# Designing a minibinder against RecJ

The target is the bacterial single-stranded-DNA-specific exonuclease RecJ, possibly just one domain of it.

Target sequence: MTLQMLHKEYRVDKTRIGFIKFIFEAYEGIAVVTTLDARTGHVRFAIAPDQVEEAFQIIADLKKDVEFHAL

Starting binder: HYEPLRTVVEVPGGRLYIYRIPMLGRVLNQREHEELRRKIREEFGDIVDVSLDEKSRVVVVVSVLSDDFDVRFAALKAVFAVVFAVLREIEARR

Backbone model:
Amino acid sequence: MTLQMLHKEYRVDKTRIGFIKFIFEAYEGIAVVTTLDARTGHVRFAIAPDQVEEAFQIIADLKKDVEFHAL
Amino acid sequence: HYEPLRTVVEVPGGRLYIYRIPMLGRVLNQREHEELRRKIREEFGDIVDVSLDEKSRVVVVVSVLSDDFDVRFAALKAVFAVVFAVLREIEARR
Repeated sequence: MTLQMLHKEYRVDKTRIGFIKFIFEAYEGIAVVTTLDARTGHVRFAIAPDQVEEAFQIIADLKKDVEFHAL
Repeated sequence: HYEPLRTVVEVPGGRLYIYRIPMLGRVLNQREHEELRRKIREEFGDIVDVSLDEKSRVVVVVSVLSDDFDVRFAALKAVFAVVFAVLREIEARR
């Protein structure tokens, strides 16, 4: 069985990176959030292929309080 | 069927921020759910509830009456630290 993660990168408010990571860690099984550059707020989501819609719905809710700029 | 991560309700005293976080990798039976809920509510009282969804996955609800993001995030972190600790205890007995 081969697991293929979907990668999406964003620039976010760097002061909110910890909150974003916390949310996805609490959900478990949707996505792993990696900080690629803390100075610029550059993060990568590794999203489970069967959870893509859920991941984007969570991101949409986070956008109510956190700016996301797709890269 | 998606339910929102955050809901804001105006109440006497301000705005109540309600966070609903399903822990999609955490399935409990009824006894385990009762133990987790009891222990979490002993620590945090009425600001927290723990339920199971239709697939018996843990859902944690945290309610915070504060417009201060740092206060809300601190509450979430405190609740989940205890939730994860209790889950480790439950899983160790399996």

All structures and binding changes here are computed predictions, unconfirmed by measurement.

## Trial 1

Does the binder sacrifice binding strength with tyrosine in place of both Arg26 and Phe73?

Prediction: Yes, strength is sacrificed. Strand residue 26 loses its salt bridge to target Glu28. In the second helix, Tyr73 keeps the packing on target Gly18, Phe19 and Phe22 and adds backbone hydrogen bonds. The lost charge pairing may be responsible, but neither swap is isolated. The starting design remains the template, the best design so far.

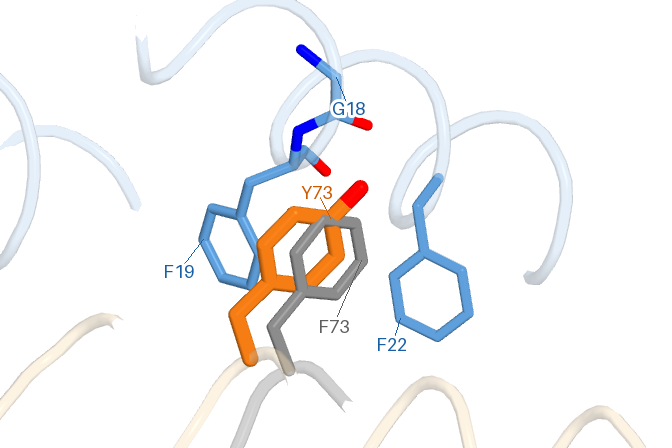
Tyrosine (orange) in place of Phe73 (gray), with target Gly18, Phe19 and Phe22 (blue). Each close-up shows one of several predicted models, with close polar atoms joined by dashes; a bond that most other predictions lack is treated as absent in the text.

## Trial 2

Would binding be better or worse with histidine in place of Tyr2 and lysine in place of Arg26?

Prediction: Neither, it should be similar. In the opening loop, His2 still touches target Gln57 and hydrogen-bonds to Asp61, but lacks tyrosine's bond to the Gln57 backbone. Lys26, though positive, hardly reaches target Glu28. The template stands.

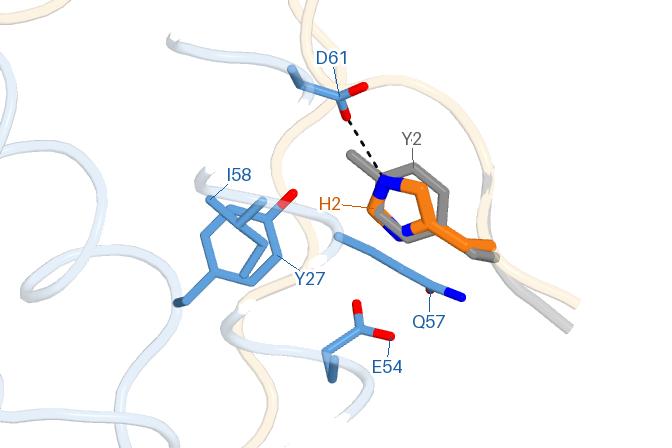
Histidine in place of Tyr2, near target Gln57 and Asp61.

## Trial 3

How does affinity compare with histidine in place of Tyr2 and phenylalanine in place of Arg26?

Prediction: It falls short of the template. His2 hydrogen-bonds to target Gln57 and Asp61, but uncharged Phe26 cannot form the salt bridge. Binder Leu24 also loses its backbone bond to target Tyr27, and Ile21 its contact with target Ala26. Both swaps are dropped.

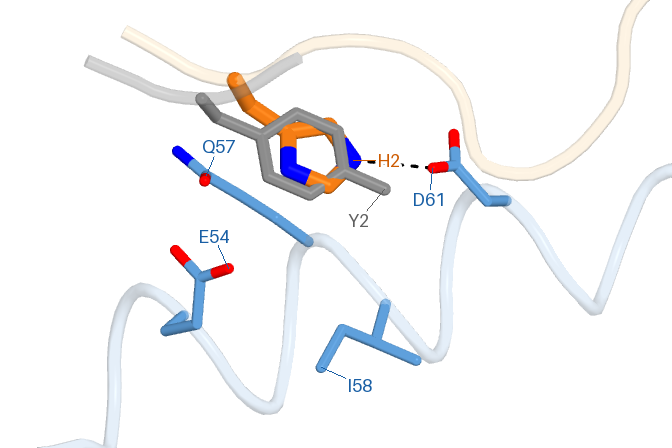
Histidine in place of Tyr2, with target Glu54, Gln57, Ile58 and Asp61.

## Trial 4

What does glutamate in place of Pro4 do to binding?

Prediction: It leaves binding about unchanged. This loop proline only grazes target Asp61. Glutamate brings a like charge near that residue, with no evident net cost, perhaps because it can turn toward water. Pro4 stays.

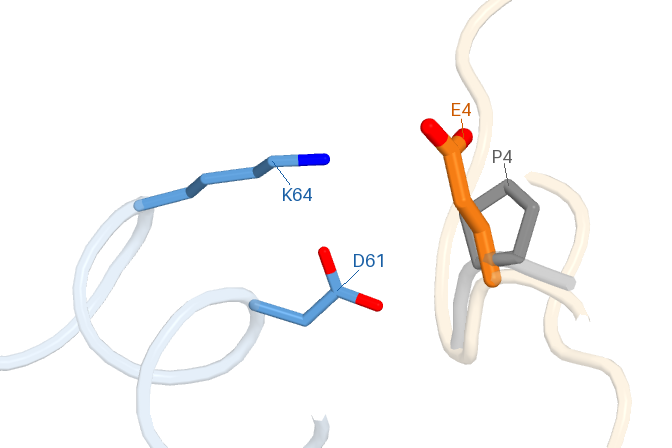
Glutamate in place of Pro4, near target Asp61 and Lys64.

## Trial 5

Is the interaction reinforced by isoleucine in place of Leu5 and tryptophan in place of Phe69?

Prediction: No, it is likely undermined severely. Loop residue 5 keeps target Ile23, Asp61 and Leu62 and adds Tyr27, while helix residue 69 still rests on target Arg16 and Phe19. Nearby packing shifts, with binder Lys77 leaving target Phe22, but the contacts hardly explain so large a loss. Neither swap is kept.

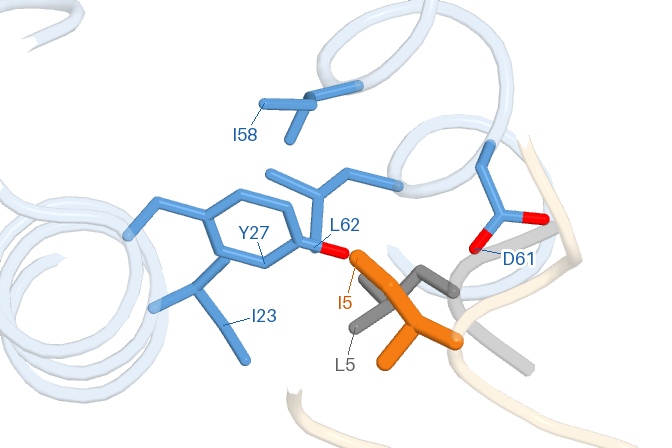
Isoleucine in place of Leu5, among target Ile23, Tyr27, Asp61 and Leu62.

## Trial 6

Is strength sacrificed with lysine in place of Arg6 and tryptophan in place of Leu24?

Prediction: Yes, strength drops. On the first strand, Lys6 preserves the salt bridge to target Asp65. Loop residue 24 retains target Tyr27 and Ile30, and its new ring reaches Glu54 and Ile58. The added contact brings no net benefit, for reasons that are unclear, and the template stays.

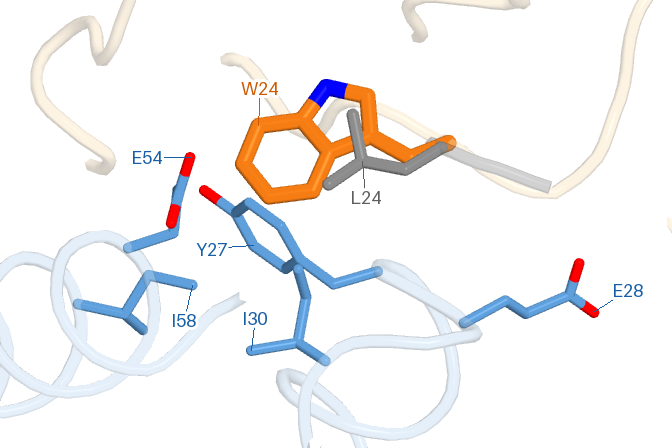
Tryptophan in place of Leu24, with target Tyr27, Ile30, Glu54 and Ile58.

## Trial 7

Would the binder bind better or worse with valine in place of Ile21?

Prediction: Worse, apparently. From the second strand, isoleucine covers target Ala26 and Tyr27. Valine, one carbon smaller, reaches only Tyr27, probably leaving a gap in the hydrophobic packing. Ile21 is retained.

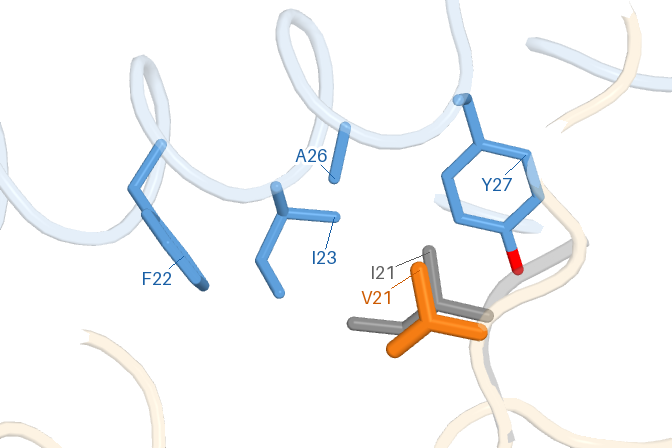
Valine in place of Ile21, near target Ala26 and Tyr27.

## Trial 8

How does affinity fare with valine in place of Leu5 and phenylalanine in place of Leu76?

Prediction: It falls far short of the template. Val5 trades packing on target Asp61 and Leu62 for Tyr27 and Ile58. Helix residue 76 keeps target Phe22 and adds Ile23. As in trial 5, a side chain that branches near the backbone may suit position 5 poorly, though the other swap could contribute. Both are discarded.

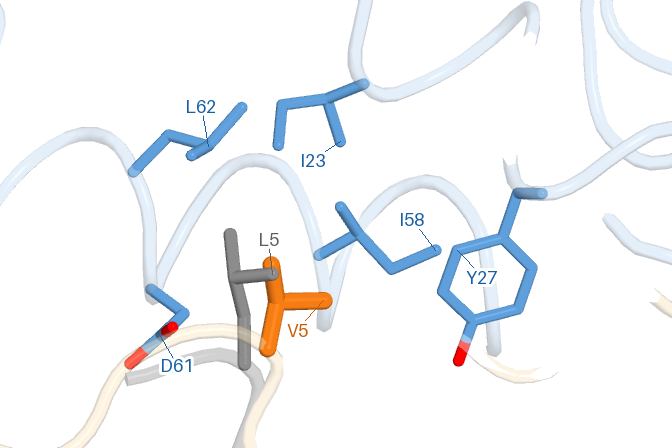
Valine in place of Leu5, with target Ile23, Tyr27, Ile58 and Leu62.

## Trial 9

What is the effect of histidine in place of Tyr2 on its own?

Prediction: It enhances binding. Tyrosine hydrogen-bonds to target Asp61 and the backbone of Gln57, whereas histidine bonds to both side chains. The smaller ring may fit this polar patch more easily. The gain suggests that replacing Arg26 carried a cost in trials 2 and 3. His2 enters the template.

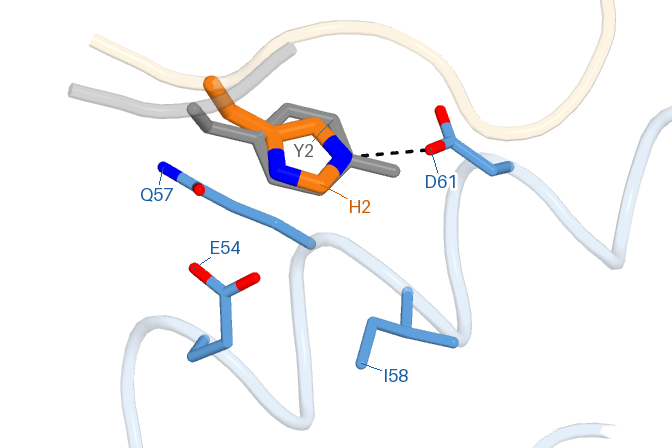
Histidine in place of Tyr2, beside target Gln57 and Asp61.

## Trial 10

Do alanine in place of Leu24 and methionine in place of Phe69 reinforce the interaction?

Prediction: No, it is likely left as is. Ala24 keeps the backbone bond to target Tyr27 but gives up packing on Tyr27 and Ile30. Flexible Met69 holds target Arg16 and Phe19 and adds Asp65 and Val66, while binder Asp70 gains a salt bridge to Arg16. Gains and losses may cancel. The template is unchanged.

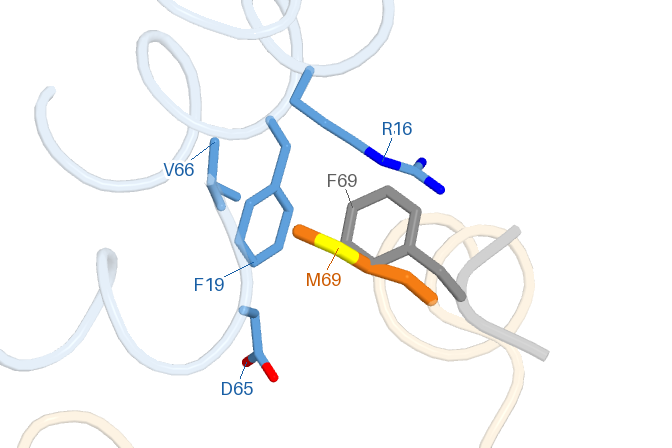
Methionine in place of Phe69, with target Arg16, Phe19, Asp65 and Val66.

## Trial 11

Does asparagine in place of Phe73 sacrifice strength?

Prediction: Yes, binding weakens. Phenylalanine spans target Gly18, Phe19 and Phe22, while small, polar asparagine touches only Phe19. This aromatic surface probably needs a broad nonpolar partner, so Phe73 stays.

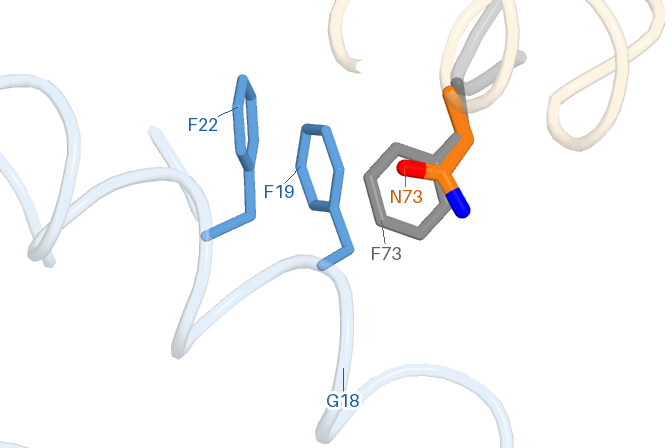
Asparagine in place of Phe73, facing target Gly18, Phe19 and Phe22.

## Trial 12

Is binding better or worse with arginine in place of both Leu24 and Gly25?

Prediction: Better. Arg24 preserves leucine's backbone bond and its packing on target Tyr27 and Ile30, and adds a hydrogen bond to Gln51. Arg25 lies against target Glu28, which glycine scarcely touched. Long, positive side chains plausibly suit this acidic edge, though the credit cannot be divided. Both join the template.

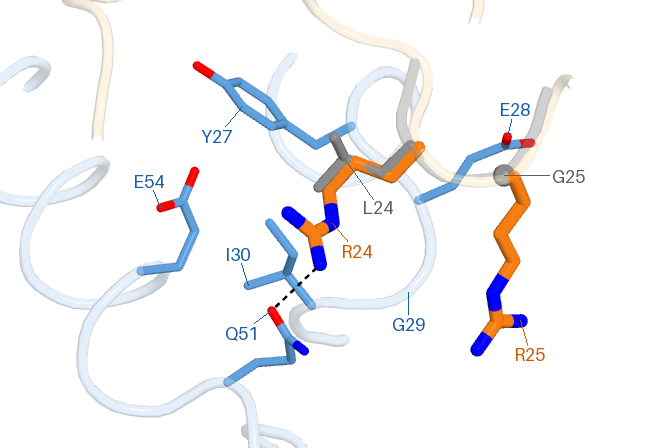
Arginines in place of Leu24 and Gly25, with target Tyr27, Glu28, Ile30 and Gln51.

## Trial 13

How does the design with tryptophan in place of Phe69 compare in affinity?

Prediction: It falls short of the template. Either ring packs on target Arg16 and Phe19, so the contacts give no clear reason. Tryptophan may be too bulky where slender methionine seemed acceptable, and may account for part of the loss in trial 5. Phe69 remains.

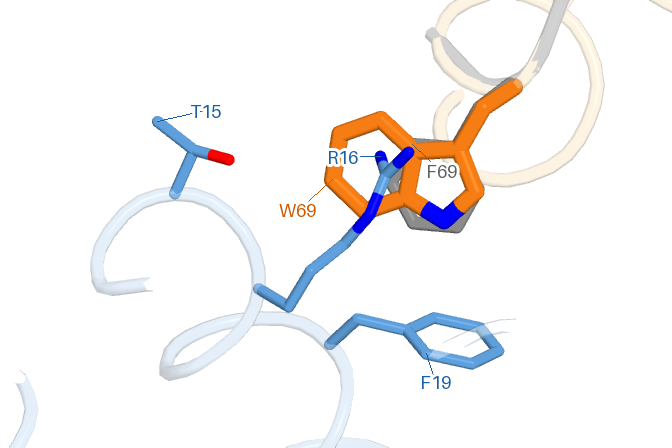
Tryptophan in place of Phe69, near target Thr15, Arg16 and Phe19.

## Trial 14

What does tyrosine in place of Phe80 do to binding?

Prediction: It leaves binding essentially unchanged. From the second helix, both rings cover target Phe22 and Ala26, and the added hydroxyl finds no partner on the target. The template keeps Phe80.

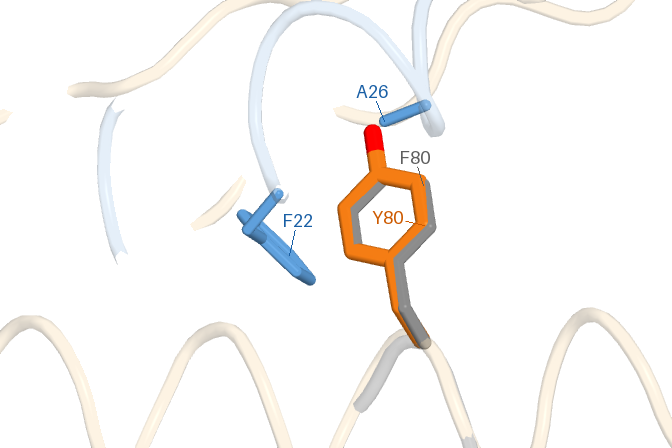
Tyrosine in place of Phe80, against target Phe22 and Ala26.

## Trial 15

Is the interaction reinforced by threonine in place of Pro22 and arginine in place of Phe84?

Prediction: Yes, likely reinforced. Strand residue 22 gives up its packing on target Tyr27, and helix residue 84 stays at the fringe. Yet binder Arg20, Arg24 and Arg25 gain hydrogen bonds involving the backbone at target Tyr27 and Glu28. Removing the rigid proline may let this stretch settle, though neither swap is tested alone. Both are carried forward.

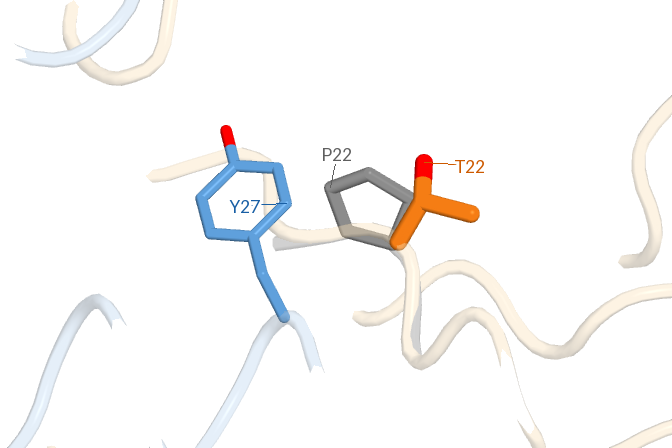
Threonine in place of Pro22, near target Tyr27.

## Trial 16

Do glutamate in place of Lys77 and glycine in place of Phe80 sacrifice strength?

Prediction: Yes, a great deal of it. Helix residue 77 still leans on target Phe22 despite its reversed charge, but Gly80 loses both Phe22 and Ala26. The missing ring is the likelier cause, and glycine can also loosen a helix. The template stands.

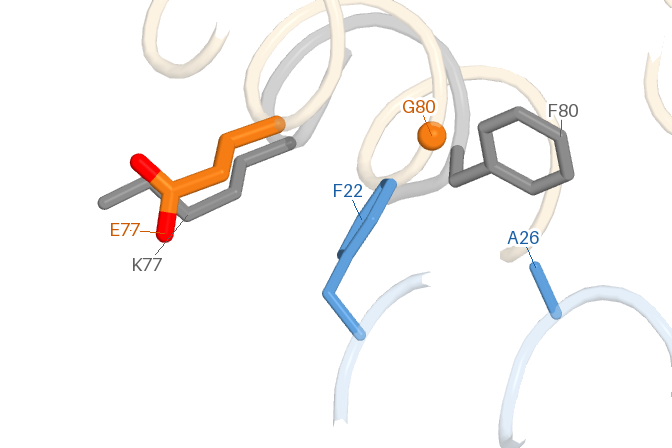
Glutamate in place of Lys77 and glycine in place of Phe80, near target Phe22 and Ala26.

## Trial 17

Would binding be better or worse with valine in place of Pro4 and asparagine in place of Leu5?

Prediction: Much worse, apparently. Val4 now rests on target Asp61, but Asn5 abandons target Ile23 and Leu62 while touching Tyr27. Binder His2 also loses its hydrogen bond to Asp61. A polar amide probably suits leucine's hydrophobic site poorly. Neither swap is adopted.

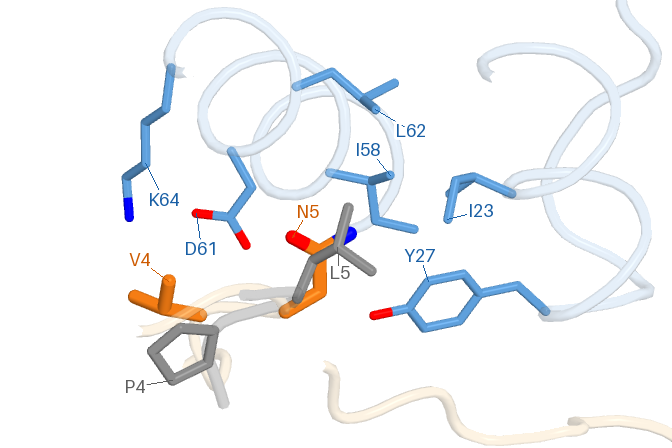
Valine in place of Pro4 and asparagine in place of Leu5, with target Ile23, Tyr27, Asp61 and Leu62.

## Trial 18

How does affinity compare with histidine in place of Arg84?

Prediction: It matches the template closely. Arginine only brushes target Glu25 and Ala26, and histidine only brushes Glu28, so this position seems to contribute little directly. Arg84 stays.

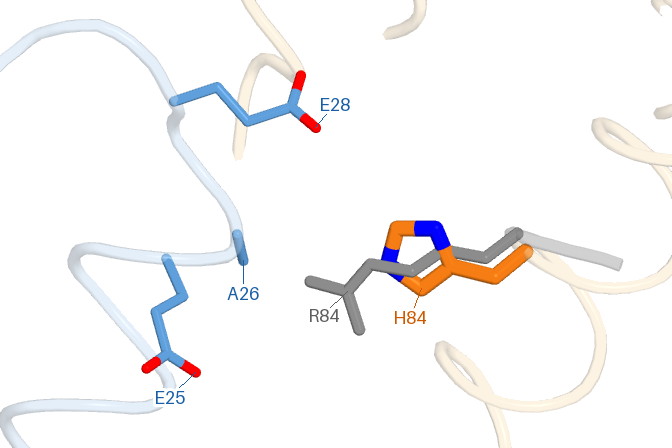
Histidine in place of Arg84, near target Glu25, Ala26 and Glu28.

## Trial 19

What happens to binding with proline in place of His2 and isoleucine in place of Val61?

Prediction: It stays about the same. Pro2 loses the hydrogen bonds to target Gln57 and Asp61, and binder strand residue 61 has no lasting target contact in either form. The contacts do not explain this tolerance, which suggests that the gain in trial 9 could come partly from removing tyrosine. The template is kept.

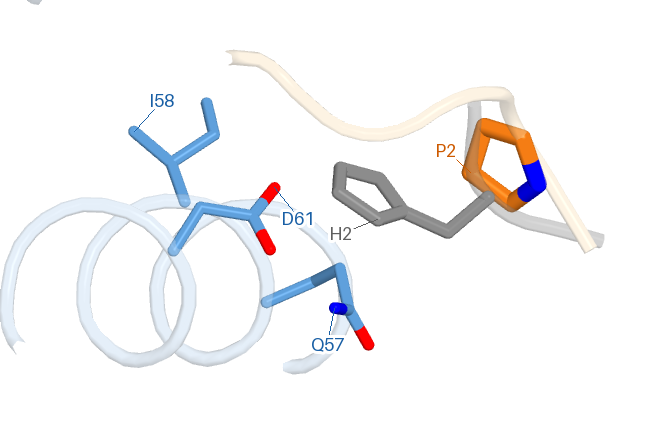
Proline in place of His2, near target Gln57, Ile58 and Asp61.

## What the target wants from a binder

The best design is the template from trial 15, carrying His2, Thr22, Arg24, Arg25 and Arg84. It is predicted to bind far better than the start, with a confidently modelled interface.

Final binder: HHEPLRTVVEVPGGRLYIYRITMRRRVLNQREHEELRRKIREEFGDIVDVSLDEKSRVVVVVSVLSDDFDVRFAALKAVFAVVRAVLREIEARR

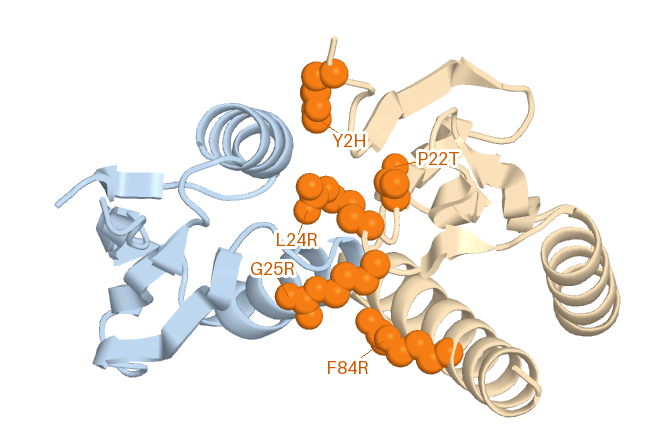
The final complex, with the target pale blue, the binder pale orange and the changed side chains as orange spheres.

The predictions favor well-fitted hydrophobic cover for the target helix running from Arg16 to Tyr27. Binder Phe69 and Phe73 meet target Phe19, while Phe73, Leu76, Lys77 and an aromatic ring at 80 surround target Phe22. Binder Ile21 covers target Ala26 and Tyr27, and Leu5 sits against target Ile23 and Leu62. Every design that replaces Leu5 fares far worse, though always with another swap present.

Around this core, the predictions favor arginines at binder positions 24 to 26, with backbone hydrogen bonds along target Tyr27 and Glu28 and a salt bridge from Arg26 to Glu28. Binder Arg6 pairs with target Asp65. Histidine is preferred to tyrosine at binder position 2, although its hydrogen bonds appear dispensable, and positions 4 and 84 seem tolerant.

The predictions argue against tryptophan at binder position 69, smaller side chains at 21 or 73, and probably against losing Leu5, Arg26 or the ring at 80. Extra contacts alone do not reliably improve predicted binding.